Engineer: The target is a DUF4873 domain-containing protein from Actinomycetes. The site is a set of largely hydrophobic strands and their neighboring loops, met by two helices of a 91-residue minibinder.

Target sequence: MHTPHVFGANGEIVGILFVELRAHQPEGTNNKILWVAKDGLGALHITARLEGSDTTATRTVNLGPSIVDLPAAGCWQMTLTWPGHSDTIAFRYR

Starting binder: NLSPEEEKASDRMFKIVFAWFLEEVKKAPKALALQKLKETIDFLKEYLKKYPDDEAIAYILSVLEKAYEAVKNGSDEFDKIYDEFVASINQ

How should I read the outcomes?

Analyst: Every structure and every effect on binding here comes from computation, with no experiment behind it. Each step is compared with the working design, the best variant up to that point.

Engineer: The first step is V17K, in binder helix 1. What happens?

Analyst: Computed binding stays about level. Like valine, lysine lies against target F7, V14 and V36, and it adds a hydrogen bond to the backbone of target G11. Binder W20, meanwhile, loses target A37. The start remains the working design.

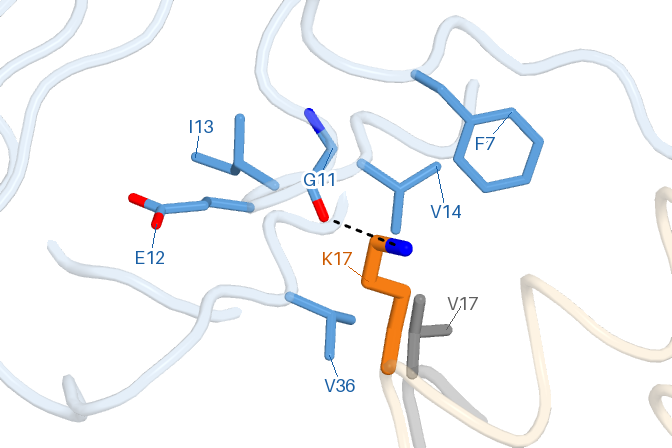
V17K near target F7, G11, V14 and V36, with the old side chain gray, the new one orange and target residues blue. Only one of the repeated predictions is pictured each time, with dashes for its possible hydrogen bonds; only those that persist from model to model count as bonds in the text.

Engineer: What about S10E, earlier in that helix?

Analyst: Predicted affinity increases. Serine hardly reaches target H5, whereas the longer glutamate hydrogen-bonds to it and rests against both H5 and target F7. That reach probably helps, though contacts also shift elsewhere. S10E joins the working design.

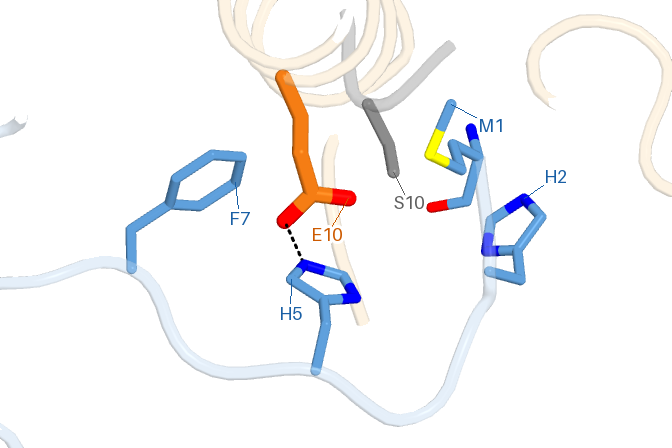
S10E beside target M1, H2, H5 and F7.

Engineer: And E24H, toward the end of helix 1?

Analyst: Computed binding goes down sharply. Glutamate sits near the like charge of target D39 and touches target L41. Histidine removes that pairing and hydrogen-bonds to the backbone of target K38 and G40, which looks attractive. However, binder F14, F18 and W20 lose contacts, so the cost may lie in how the helix sits. E24 stays.

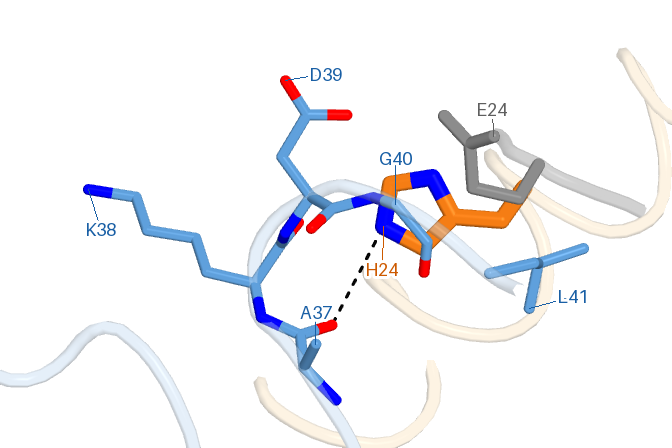
E24H with target K38, D39, G40 and L41.

Engineer: How does E39N fare, in helix 2?

Analyst: The predicted effect is neutral. Both side chains lean on target P65, suggesting that this contact needs no negative charge. The replacement is not kept.

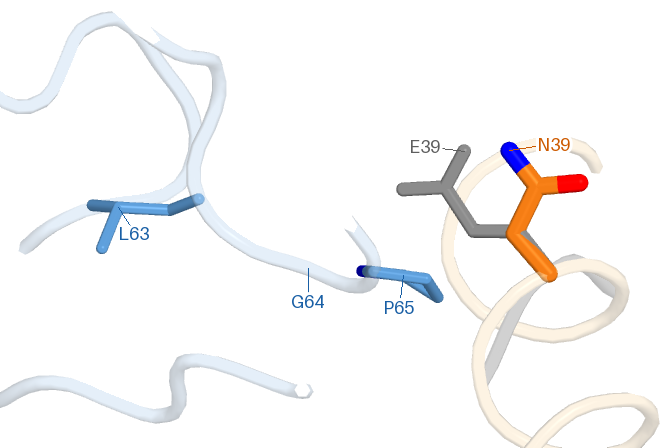
E39N next to target L63, G64 and P65.

Engineer: One turn along, what does F43K do?

Analyst: It is predicted to destabilize the complex severely. Phenylalanine sits among target I16, F18, K32, I33, L34 and P65. The lysine variant cannot be placed reliably, so its contacts are unknown. A positive charge plausibly suits this mostly nonpolar patch poorly, especially beside target K32. F43 remains.

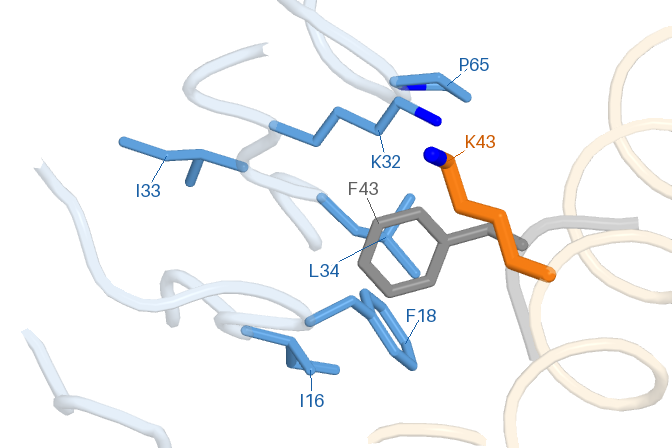
F43K among target I16, F18, K32, I33, L34 and P65.

Engineer: What about F18L+L32V, one replacement in each helix?

Analyst: Predicted affinity decreases greatly. Binder F18 covers target I16 and V36, and binder L32 just grazes target L41. Neither smaller replacement holds a consistent contact. Losing the ring is a plausible cause, but the pair does not isolate it, and both are dropped.

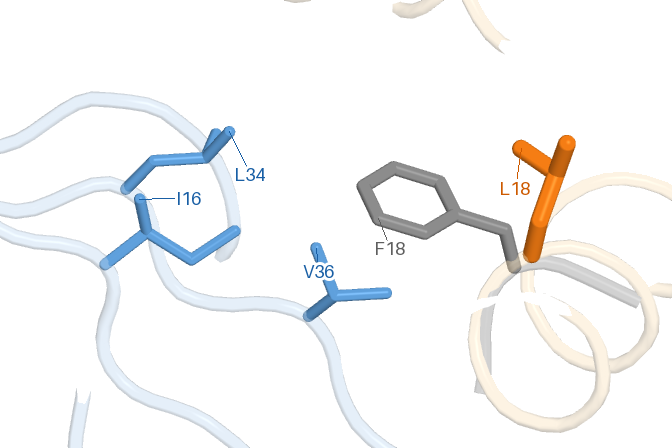
Binder F18L opposite target I16, L34 and V36.

Engineer: And K36L, in helix 2?

Analyst: The predicted effect is strongly negative. Lysine lies along target L41 and hydrogen-bonds to the backbone of target L41 and L63. Leucine's side chain cannot donate such bonds and only brushes target L63, G64 and P65. The lysine appears to anchor these loops, and it stays.

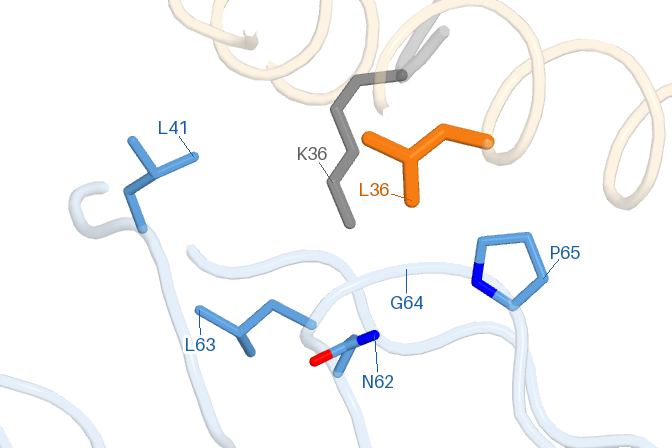
K36L near target L41, L63, G64 and P65.

Engineer: Back in helix 1, how does F21M compare?

Analyst: Computed binding goes down. Phenylalanine meets target L41, while methionine turns to target V36, and binder T40 and F43 lose contacts. A rigid ring may seat the helices better than a flexible chain. The working design keeps F21.

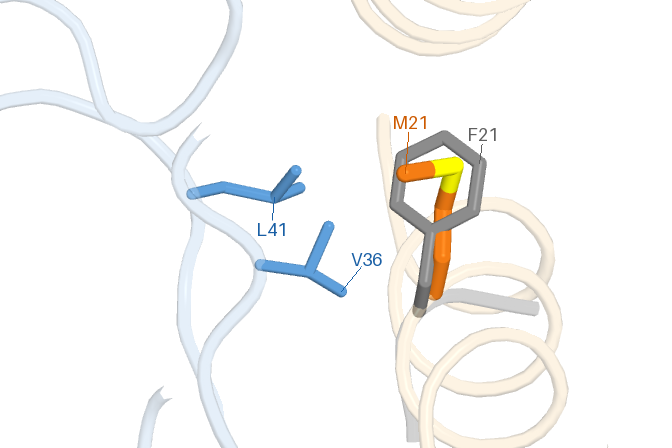
F21M with target V36 and L41.

Engineer: What comes of E39G+F43V, both in helix 2?

Analyst: Predicted affinity decreases. Glycine keeps little of glutamate's contact with target P65. Valine retains target F18, L34 and P65 but gives up I16, K32 and I33. Reduced coverage could explain this, as could the poorer helix-forming tendency of both replacements. Neither is kept.

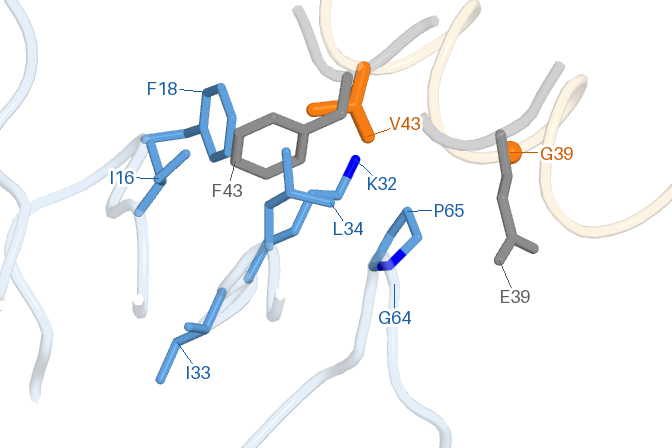
E39G+F43V facing target I16, F18, K32, I33, L34 and P65.

Engineer: How about V17K+A28G, which also alters the loop between the helices?

Analyst: This pair is predicted to stabilize the complex. In the working design, V17 touches only target V36. Lysine also reaches target F7 and V14 and hydrogen-bonds to the G11 backbone. Glycine gives up alanine's faint contact with target L41, which binder V25 now meets. V17K alone was neutral, but that was without S10E, so the credit cannot be divided. Both are carried forward.

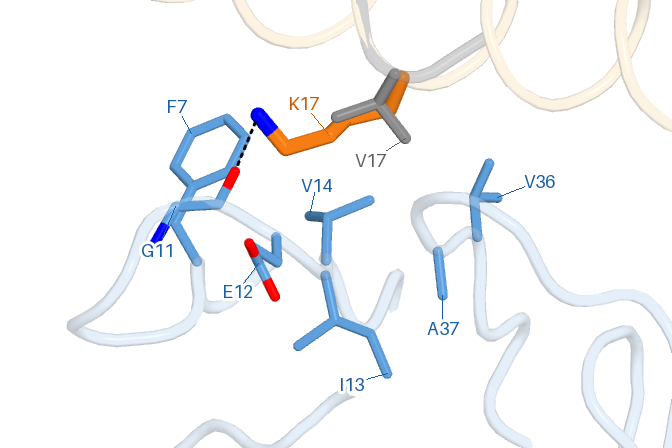
V17K amid target F7, G11, V14, V36 and A37.

Engineer: What does E46F+K50L do, late in helix 2?

Analyst: Predicted affinity is essentially unchanged. Both positions touch target F18 before and after, and binder Y47 and Y51 gain contact with it. The carbon stems of the charged residues may already cover that ring adequately. The pair is set aside.

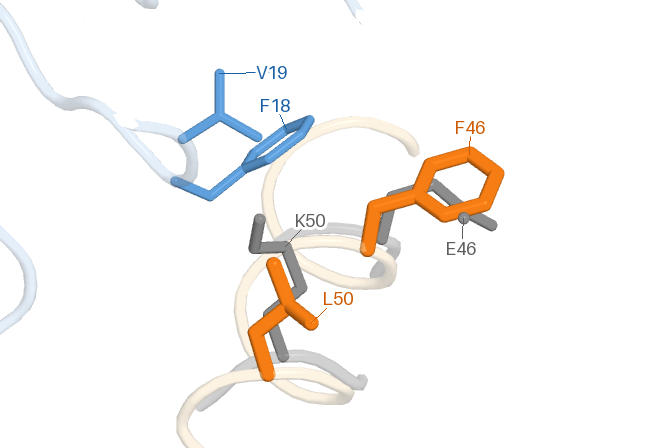
E46F+K50L beside target F18 and V19.

Engineer: And F14L, in helix 1?

Analyst: Computed binding goes up. Phenylalanine touches target T3, H5, F7 and I16. Leucine keeps F7 and I16 and exchanges the polar neighbors for target V14, while binder Y47 and Y51 gain contacts. The smaller, branched side chain seems to fit these hydrophobic strands better. F14L enters the working design.

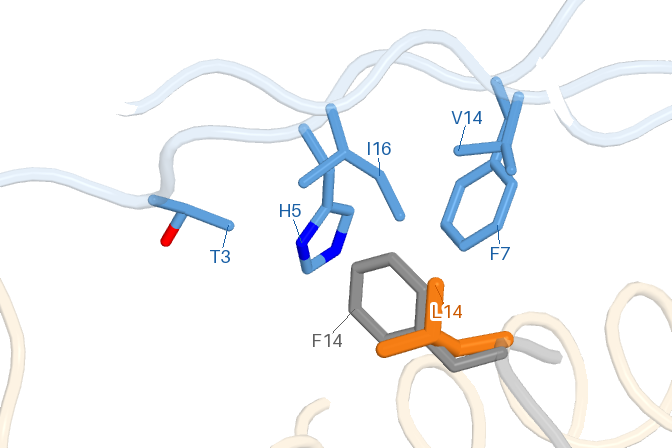
F14L against target T3, H5, F7, V14 and I16.

Engineer: What happens with K17M?

Analyst: There is no clear predicted effect. Methionine loses the hydrogen bond to target G11 and the contact with target V36, but lies along target F7 and G11 through V14. That bond therefore looks dispensable, though K17 stays.

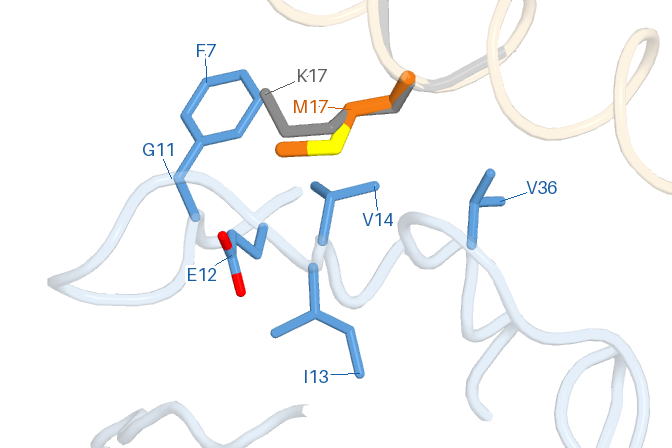
K17M near target F7, G11, E12, I13, V14 and V36.

Engineer: And with E10Q?

Analyst: Computed binding holds steady. Glutamine preserves both the hydrogen bond to target H5 and the contact with target F7, suggesting that length and hydrogen bonding matter more than charge. E10 is retained.

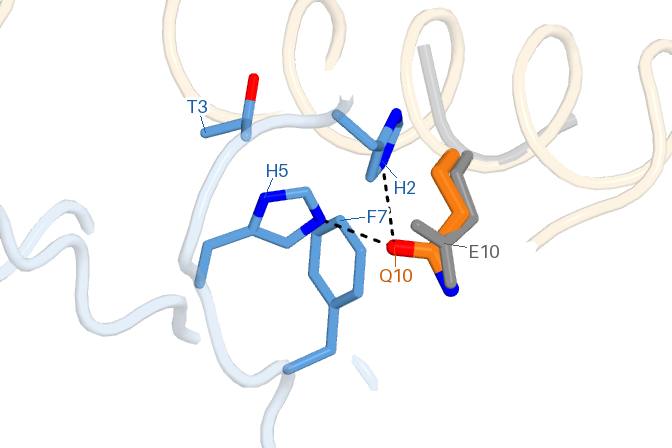
E10Q with target H2, T3, H5 and F7.

Engineer: How does E39M compare?

Analyst: Predicted affinity is about the same. Methionine rests on target P65 as glutamate does, so a more hydrophobic side chain offers no evident advantage here. The working design is unchanged.

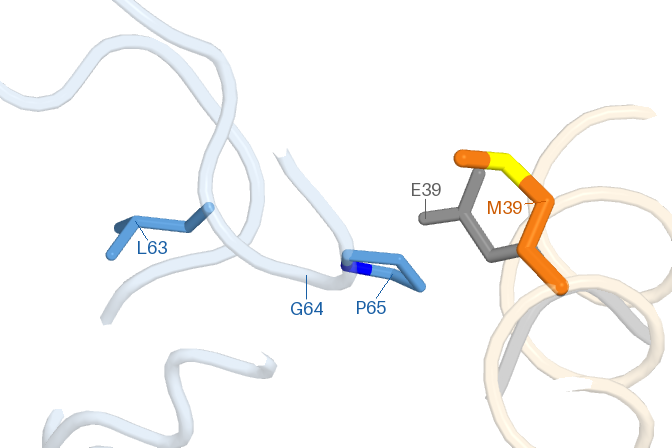
E39M alongside target L63, G64 and P65.

Engineer: What about K17A?

Analyst: The predicted effect is neutral. Alanine keeps only target V36, giving up F7, V14 and the G11 hydrogen bond. Binder W20 gains target A37, and binder L14 loses target V14. The contacts do not explain why so much can go at no cost. K17 remains.

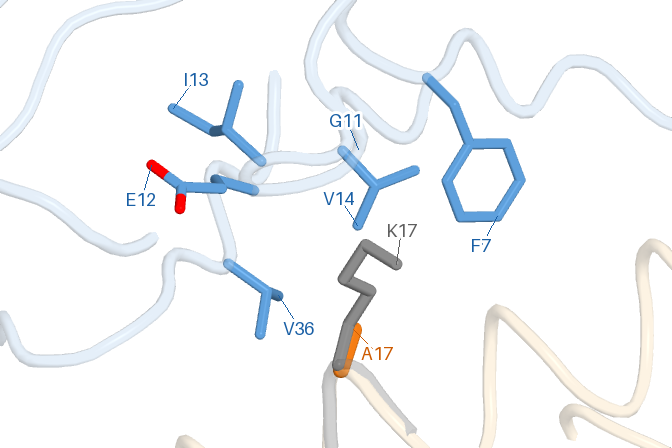
K17A facing target F7, G11, V14 and V36.

Engineer: How does W20E+E24H fare, on neighboring turns of helix 1?

Analyst: It is predicted to destabilize the complex. Tryptophan spans target E12 and K38, while glutamate keeps only K38. Histidine replaces the like-charge pairing with a hydrogen bond to target D39, but binder K17 and F21 lose some of their partners. Both variants with H24 fall behind, although W20E may contribute here. Neither replacement is adopted.

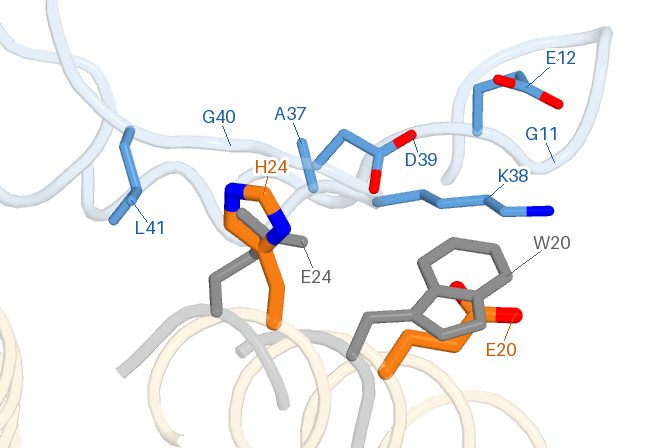
W20E+E24H near target E12, K38, D39 and L41.

Engineer: And M13V+F43L, across the two helices?

Analyst: Computed binding goes down steeply. Valine keeps methionine's contact with target F7. Leucine holds target F18 and P65 but loses I16, L17, K32, I33 and L34. Together with the other F43 variants, this points toward the missing ring, though a cost from M13V cannot be excluded. Both are dropped.

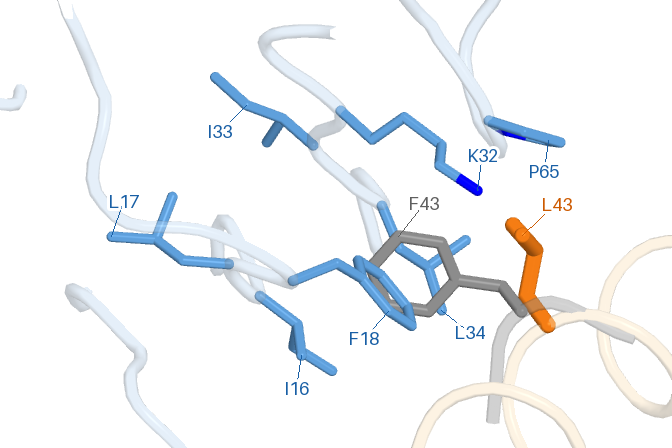
F43L among target I16, L17, F18, K32, I33, L34 and P65.

Engineer: What does K17A+G28A do?

Analyst: Predicted affinity hardly moves. Binder A17 again touches only target V36, and the restored A28 skims target L41 as binder V25 loses it. Neither K17 nor G28 seems essential in this setting, which leaves their earlier joint gain without a clear explanation. The working design stands.

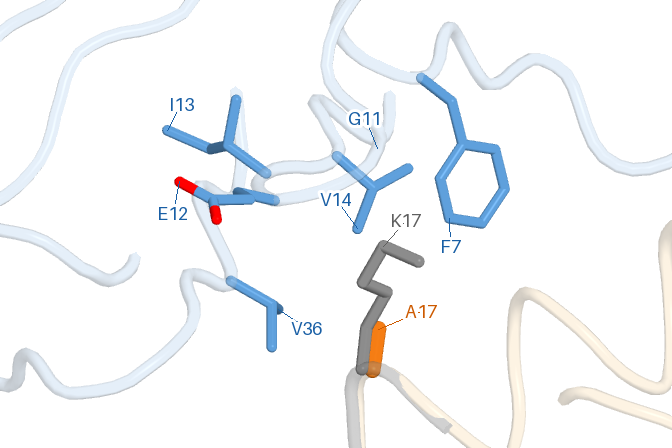
K17A beside target F7, G11, E12, I13, V14 and V36.

Engineer: Which design ranks best overall?

Analyst: The one carrying S10E+F14L+V17K+A28G. Its computed binding is far above that of the start, and its interface is modelled with confidence.

Its sequence: NLSPEEEKAEDRMLKIKFAWFLEEVKKGPKALALQKLKETIDFLKEYLKKYPDDEAIAYILSVLEKAYEAVKNGSDEFDKIYDEFVASINQ

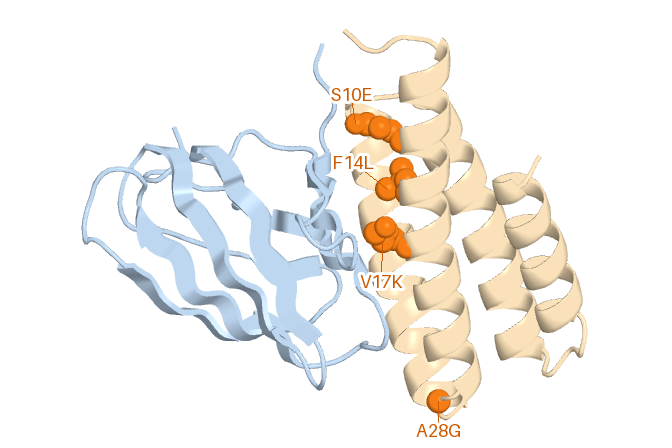
The whole final complex, with the target pale blue, the binder pale orange and side chains that differ from the start as orange spheres.

Engineer: So what does this target want from a binder?

Analyst: The predictions favor a fitted hydrophobic core with polar anchors around it. On binder helix 2, that means phenylalanine at 43, over the patch around target I16, F18 and L34, and lysine at 36, bonding to the backbone of target L41 and L63. On helix 1, they favor leucine at 14, phenylalanine at 21 and probably at 18, and glutamate or glutamine at 10 to reach target H5.

Binder positions 17, 39, 46 and 50 tolerate quite different side chains. The changes to avoid, by these predictions, are shrinking or charging F43, putting leucine at 36 or methionine at 21, and placing histidine at 24, even though it relieves an apparent charge conflict with target D39.